# Side-chain requirements for a nanobody against an Enterococcus LexA-type domain

A helical surface that mixes hydrophobic and charged side chains poses a double problem: a binder must cover the nonpolar groups without stranding the charges away from water or a partner. Here that surface belongs to a LexA repressor DNA-binding domain-containing protein from Enterococcus. All structures are computer models, and all effects on binding are predicted from them rather than measured.

Target sequence: MLRRDRIIVFIDSYMREQGCSPTVREICANEGIKTTSLIHRHLVRLEKKGLLYRERRFQSRGLRFTDKGRAYVSEVKESELMAVQSE

Starting nanobody, numbered sequentially rather than by an antibody scheme: QVQLVESGGGLVQAGGSLRLSCAASGNIGDVYLVGWYRQTPGSQRELVATILIRSSSGAGNTNYVDSVKGRFTISGDNAKNTVYLQMSSLKPEDTAVYYCNLVLLDPFSGRRQDYWGQGTQVTVSS

Predicted complex (target, then binder):
């Protein structure tokens, strides 16, 4: 699974379990990354693709899914679950 | 952790029907894959059917091995966390131990986790 796809799956899972979006630091911790710049770059790309947006009033926990983003996360999870049945 | 309890096996005449159940308990998440497998002595366990389950909407994609298409139907009941295999037009070659398999993704590591039931015997007499 690509890092981008792990990040978007983690955001979805975090929201379902915690009731809020993760911070960039929490995403970094899940990926084993010490600096935030790589994660910020991935998030900008996801926003440009129309999968995520930021709600300013929630500051560091302002990441939100679009409808397109929710559909994409479902596809990623389903693909990963079905991917390796041959080995 | 996840626990699976299979039921519904037994002895049936050829042409008959059985319904297998696989009840899941524990933390299974928002989307998971359930499969039915079967095994005869001296052979490898083989896939029979799979169903993708979404906690929000129920059953998703189903797949079947060619030998059971049109005879077996896999379905889910989210209220009971249970997946069924409805077997119809049974043939003696369907005789096997049937196993339920559940696959989920760890929400943090992203790794697949597989769980297996103990199996239920299906015997089809001619």
């Amino acid at each position: 699974m690509l890092r981008r796809d792990r990040i978007i799956v983690f955001i979805d899972s975090y929201m379902r379990e915690q009731g809020c979006s993760p911070t960039v630091r929490e995403i970094c911790a899940n990926e084993g990354i010490k600096t935030t710049s790589l994660i910020h770059r991935h998030l900008v790309r996801l926003e440009k693709k129309g999968l995520l947006y930021r709600e300013r009033r929630f500051q560091s926990r302002g990441l939100r899914f679009t409808d397109k983003g929710r559909a994409y996360v479902s596809e990623v999870k389903e693909s990963e679950l079905m991917a390796v049945q041959s080995e | 952790q996840v626990q699976l309890v299979e039921s519904g096996g037994g002895l049936v005449q050829a042409g008959g029907s059985l319904r297998l159940s696989c009840a899941a308990s524990g933390n299974i998440g928002d989307v998971y894959l359930v499969g039915w497998y079967r095994q005869t002595p001296g052979s490898q366990r083989e896939l029979v059917a799979t169903i993708l389950i979404r906690s929000s909407s129920g059953a998703g994609n189903t797949n079947y091995v060619d030998s059971v298409k049109g005879r077996f139907t896999i379905s889910g009941d989210n209220a009971k966390n249970t997946v069924y295999l409805q077997m119809s037009s049974l043939k003696p070659e369907d005789t096997a131990v049937y196993y339920c398999n559940l696959v989920l993704l760890d929400p943090f590591s992203g790794r697949r986790q597989d769980y297996w039931g103990q199996g239920t015997q299906v015997t089809v007499s001619s």

Initially, the nanobody's Val31, Leu33, Leu52, Val103 and Leu105 surround target Leu81, while its Asp30 and Arg54 form salt bridges. Each candidate adds one mutation to the current lead, the best design so far.

## The CDR3 loop and its flanks

The first candidate, Asp106→Arg, reverses the charge of a CDR3 residue with no persistent target contact. It is predicted to strengthen binding greatly and becomes the current lead. The arginine finds no lasting partner either, but binder Phe108 gains packing against target Ser13 and Tyr14 and a backbone hydrogen bond to Ser13. The benefit may be indirect, arising from loop conformation or overall charge.

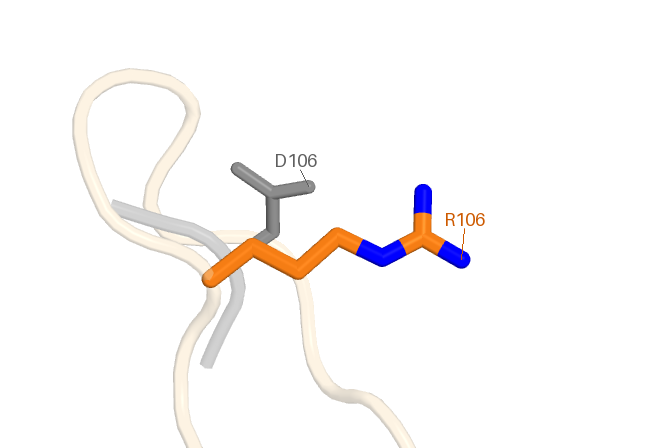
Asp106→Arg, with the old side chain gray and the new one orange; target residues, blue in other close-ups, are too distant to draw. Only one of the repeated predictions is pictured each time, with dashes for its possible hydrogen bonds; the discussion ignores those that don't recur across predictions.

Phe108→Ile removes the ring that now lies against target Phe10, Ser13, Tyr14 and Glu17. The calculation strongly disfavors it. Isoleucine only grazes target Asn30, and the hydrogen bond to Ser13 disappears. In this arrangement of the loop, the shorter, branched side chain probably cannot span the same surface.

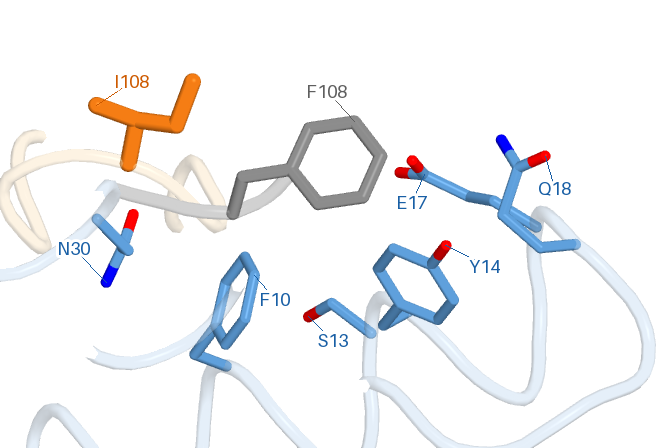
Phe108→Ile with target Phe10, Ser13, Tyr14, Glu17, Gln18 and Asn30.

Ser109→Thr adds a methyl group to a residue that scarcely reaches target Asn30. The mutation is predicted to be neutral, and serine stays. Threonine makes the same marginal contact and preserves the hydroxyl, which may explain the tolerance.

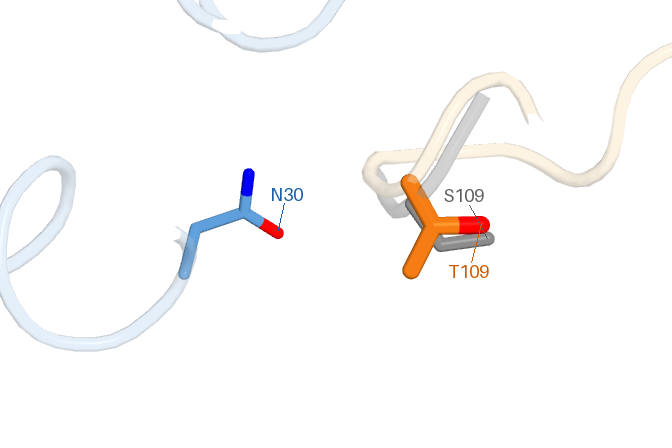
Ser109→Thr beside target Asn30.

Arg112→Lys alters the cationic side chain resting on target Glu80 and Val84. Predicted binding is essentially unchanged, so arginine is retained. Lysine hydrogen-bonds to the target backbone at Glu80 and Ala83 and packs against Glu80, Leu81 and Gln85, apparently an even exchange.

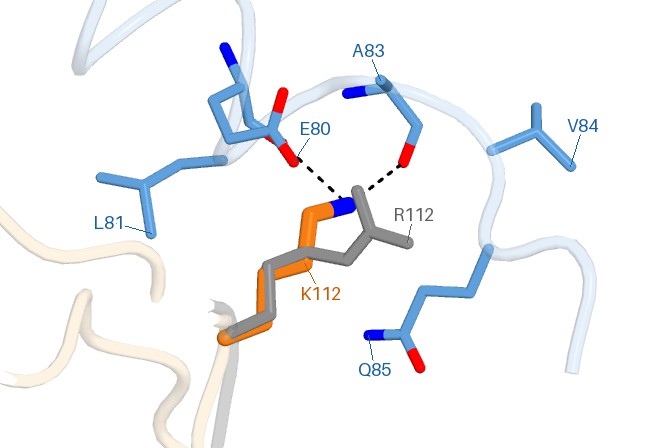
Arg112→Lys with target Glu80, Leu81, Ala83, Val84 and Gln85.

Ser109→Val makes the binder residue near target Asn30 nonpolar. This is predicted to be highly deleterious. Valine meets target Met1 and Arg6, the binder shifts, and its Phe108 loses hold of target Phe10 and Ser13. Since the similarly shaped threonine is tolerated, lost polarity is a likelier cause than branching.

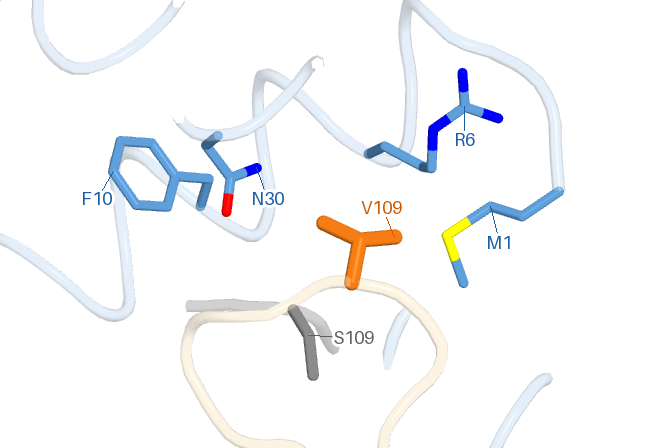
Ser109→Val with target Met1, Arg6, Phe10 and Asn30.

Leu105→Phe enlarges a side chain packed against target Lys77, Glu80 and Leu81. The calculation favors it, and it joins Arg106 in the current lead. The ring keeps those neighbors, but the loop tip rearranges. Binder Phe108 trades its contacts with target Phe10 and Ser13 for packing against Gln18 and a backbone-to-backbone hydrogen bond with Tyr14, while binder Arg111 bonds to the backbone of target Asn30. Fuller packing, the reseated tip, or both could account for the gain.

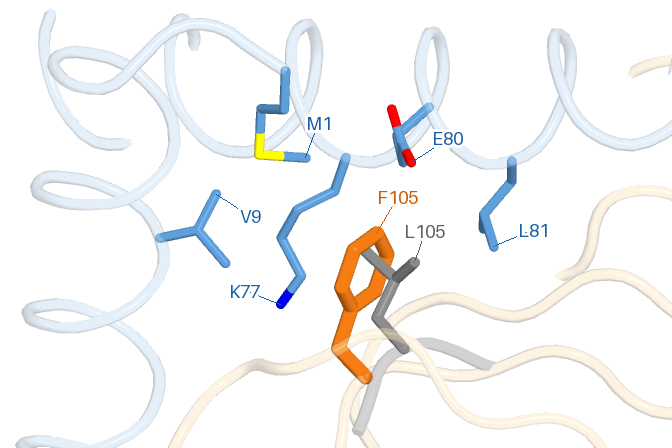
Leu105→Phe among target Met1, Val9, Lys77, Glu80 and Leu81.

## The CDR3 tip and its neighbors

Phe108→His places a polar ring where phenylalanine now touches target Tyr14, Glu17 and Gln18. The calculation shows no clear preference, and the lead stands. Histidine retains these contacts and adds hydrogen bonds to Glu17 and Gln18, which may only repay the cost of taking polar groups out of water.

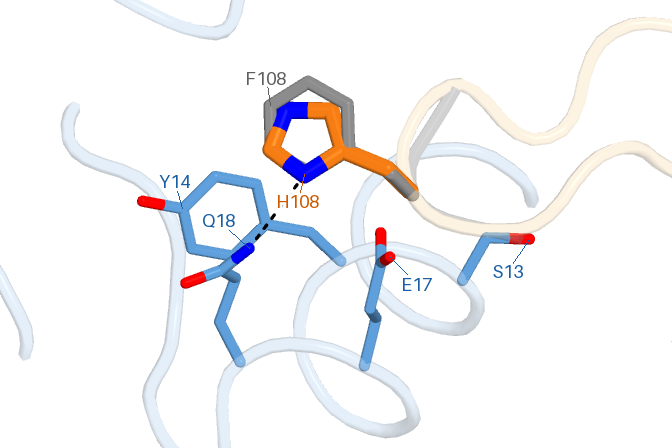
Phe108→His with target Ser13, Tyr14, Glu17 and Gln18.

Phe108→Ile returns, this time with binder Phe105 present and the outgoing ring against target Tyr14, Glu17 and Gln18. Here it is predicted to be beneficial and is carried forward. Isoleucine keeps the same partners and the backbone bond to Tyr14, so the contacts alone do not explain the gain. The reseated tip may suit a compact aliphatic group, which would explain how one mutation has opposite effects in two backgrounds.

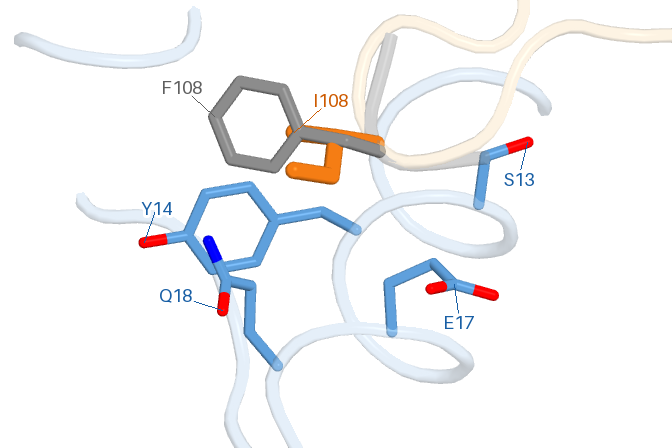
Phe108→Ile with target Ser13, Tyr14, Glu17 and Gln18.

Pro107→His replaces a rigid residue lying against target Glu17. Binding is predicted to weaken sharply. Histidine still touches Glu17, but binder Ile108 loses both its packing and its backbone bond with target Tyr14. Proline probably holds the tip in shape by restricting backbone rotation.

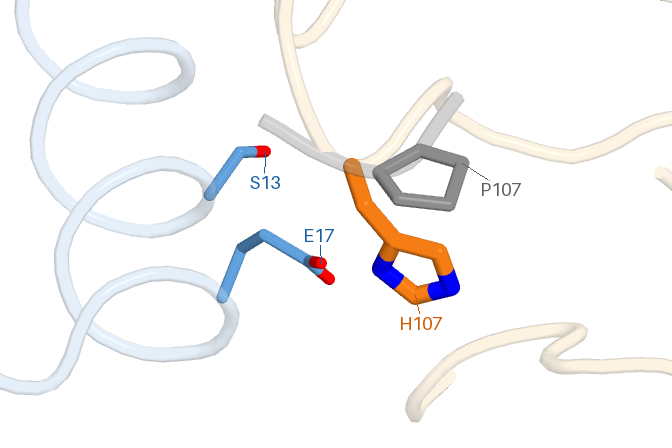
Pro107→His near target Ser13 and Glu17.

Ser109→Asp introduces a charge where serine lightly brushes target Phe10, Ser13 and Asn30. This candidate is disfavored by the calculation. Aspartate remains at the margin, while binder Ile108 parts from target Tyr14 and Glu17. Together, the variants suggest that an uncharged hydroxyl side chain best supports the tip.

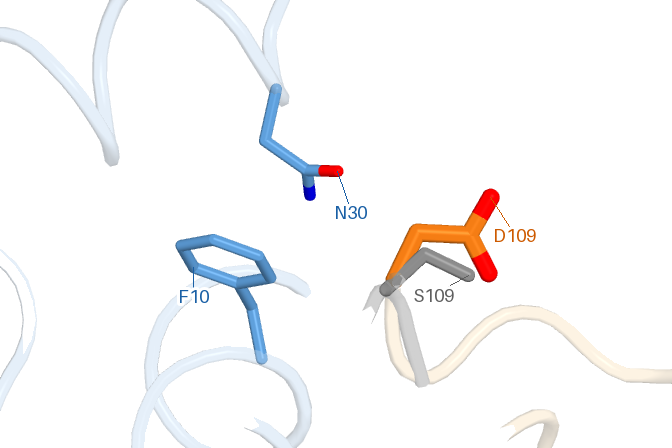
Ser109→Asp near target Phe10 and Asn30.

Arg112→Phe removes a cation that, in the current lead, packs against target Glu80 and Val84 and forms salt bridges with Glu80 and Glu87. The predicted effect is severely deleterious. The modelling yields no reliable placement, so new contacts cannot be assigned. Given the tolerance for lysine, this acidic patch probably calls for a positive charge.

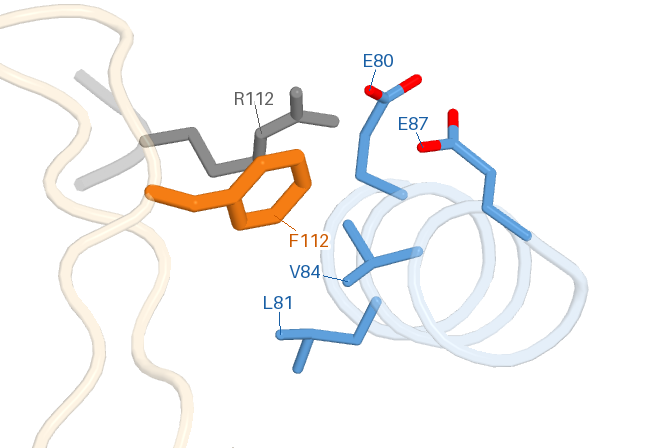
Arg112→Phe with target Glu80, Leu81, Val84 and Glu87.

## CDR1 and the surroundings of target Leu81

Asp30→Lys reverses a CDR1 charge that pairs with target Arg16 and Lys77 but also lies near the like-charged Asp12. It is predicted to weaken binding. Lysine makes no stable contact, and binder Val31, Val103 and Ile108 each lose some packing. The salt bridges appear to outweigh any repulsion from Asp12.

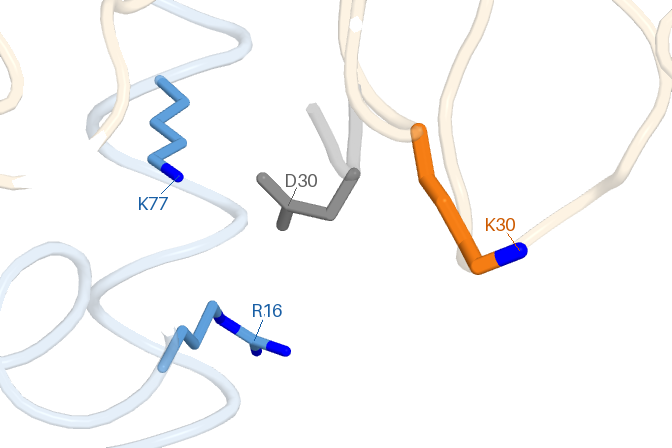
Asp30→Lys with target Arg16 and Lys77.

Val31→Phe adds bulk where valine sits against target Lys77 and Leu81. The calculation disfavors the change. The ring contacts target Ser74, Lys77 and Glu78 but not Leu81, and binder Asp30 no longer packs against target Arg16. Phenylalanine seems too large for the space valine occupies.

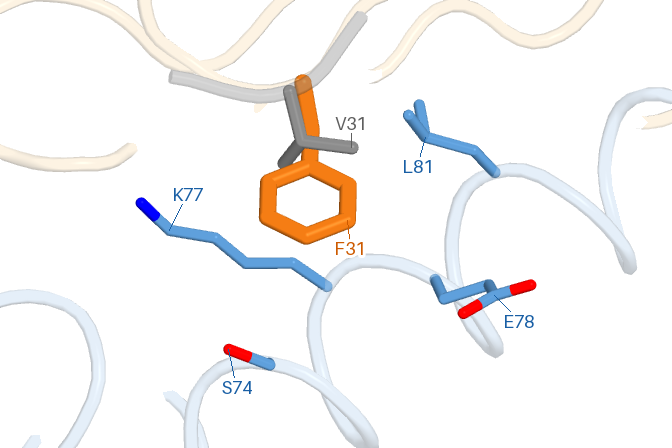
Val31→Phe with target Ser74, Lys77, Glu78 and Leu81.

Val103→Leu lengthens a CDR3 side chain touching target Leu81 and Val84. It is predicted to be neutral and is not adopted. Leucine covers the same residues, suggesting that either aliphatic group satisfies this nonpolar patch.

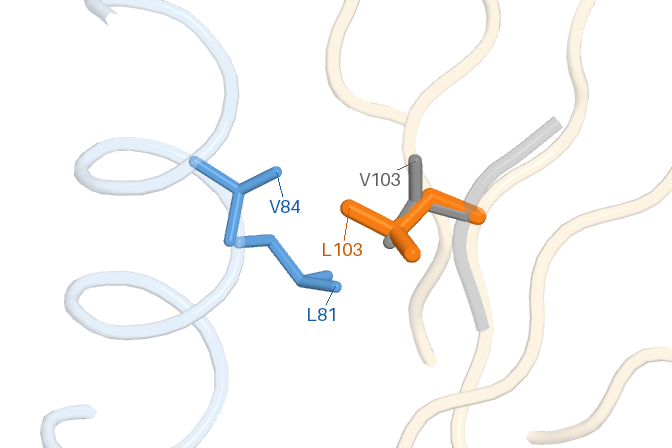
Val103→Leu against target Leu81 and Val84.

## The polar rim

Asn27→Gln extends a CDR1 amide that hydrogen-bonds to target Glu17. Predicted binding hardly moves, and asparagine stays. Glutamine forms the same bond, so the extra methylene apparently adds little.

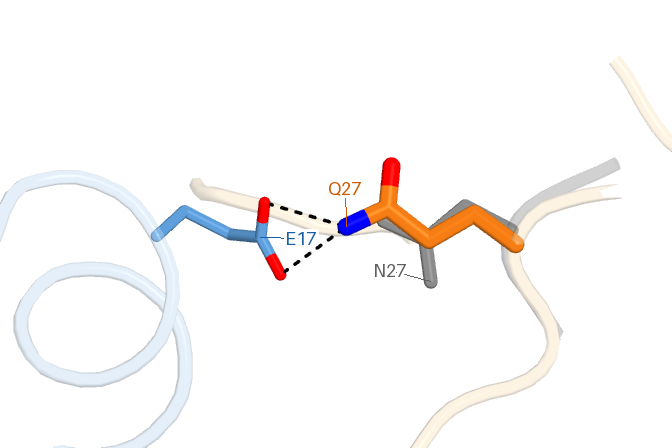
Asn27→Gln beside target Glu17.

Arg54→Lys changes the CDR2 partner in a salt bridge with target Glu78. The calculation treats the two about equally, leaving the lead unchanged. Lysine keeps the bridge and also packs against Glu78, implying that charge matters more here than the group carrying it.

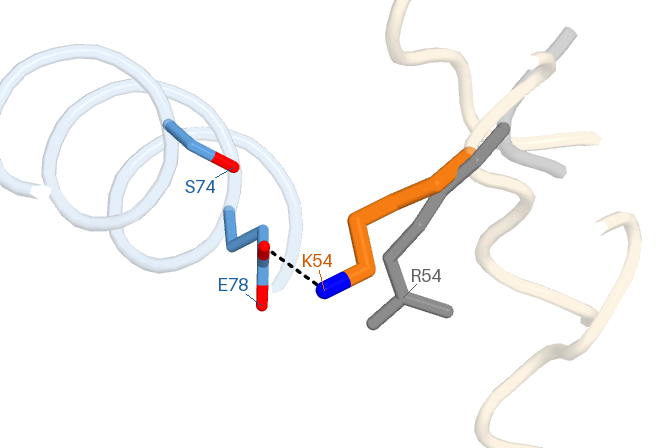
Arg54→Lys with target Ser74 and Glu78.

## The assembled interface

The best design overall is Asp106→Arg/Leu105→Phe/Phe108→Ile. Its interface is modelled with confidence, and the calculation strongly favors it over the starting nanobody.

Final sequence: QVQLVESGGGLVQAGGSLRLSCAASGNIGDVYLVGWYRQTPGSQRELVATILIRSSSGAGNTNYVDSVKGRFTISGDNAKNTVYLQMSSLKPEDTAVYYCNLVLFRPISGRRQDYWGQGTQVTVSS

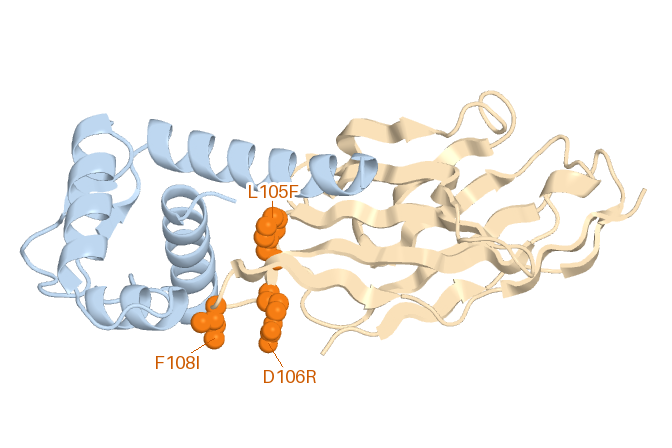
The final complex, with the target pale blue, the binder pale orange and the side chains of binder Phe105, Arg106 and Ile108 as orange spheres.

The predictions favor a hydrophobic center around target Leu81, built from binder Val31, Leu33, Leu52, Val103 and Phe105. Size preferences are local: position 105 benefits from an aromatic ring, 103 accepts valine or leucine, and 31 does better with valine than phenylalanine. Around this center they favor complementary charges, with an acid at binder position 30 facing target Arg16 and Lys77, a cation at 54 facing target Glu78, and another at 112 near target Glu80 and Glu87.

At the CDR3 tip, the preferred combination is arginine at 106, proline at 107, a small hydroxyl residue at 109 and, once Phe105 is present, isoleucine at 108, with its backbone bonded to that of target Tyr14. The predictions argue against removing the paired charges at 30 and 112, placing valine or aspartate at 109, or otherwise pulling the tip away from the target helix.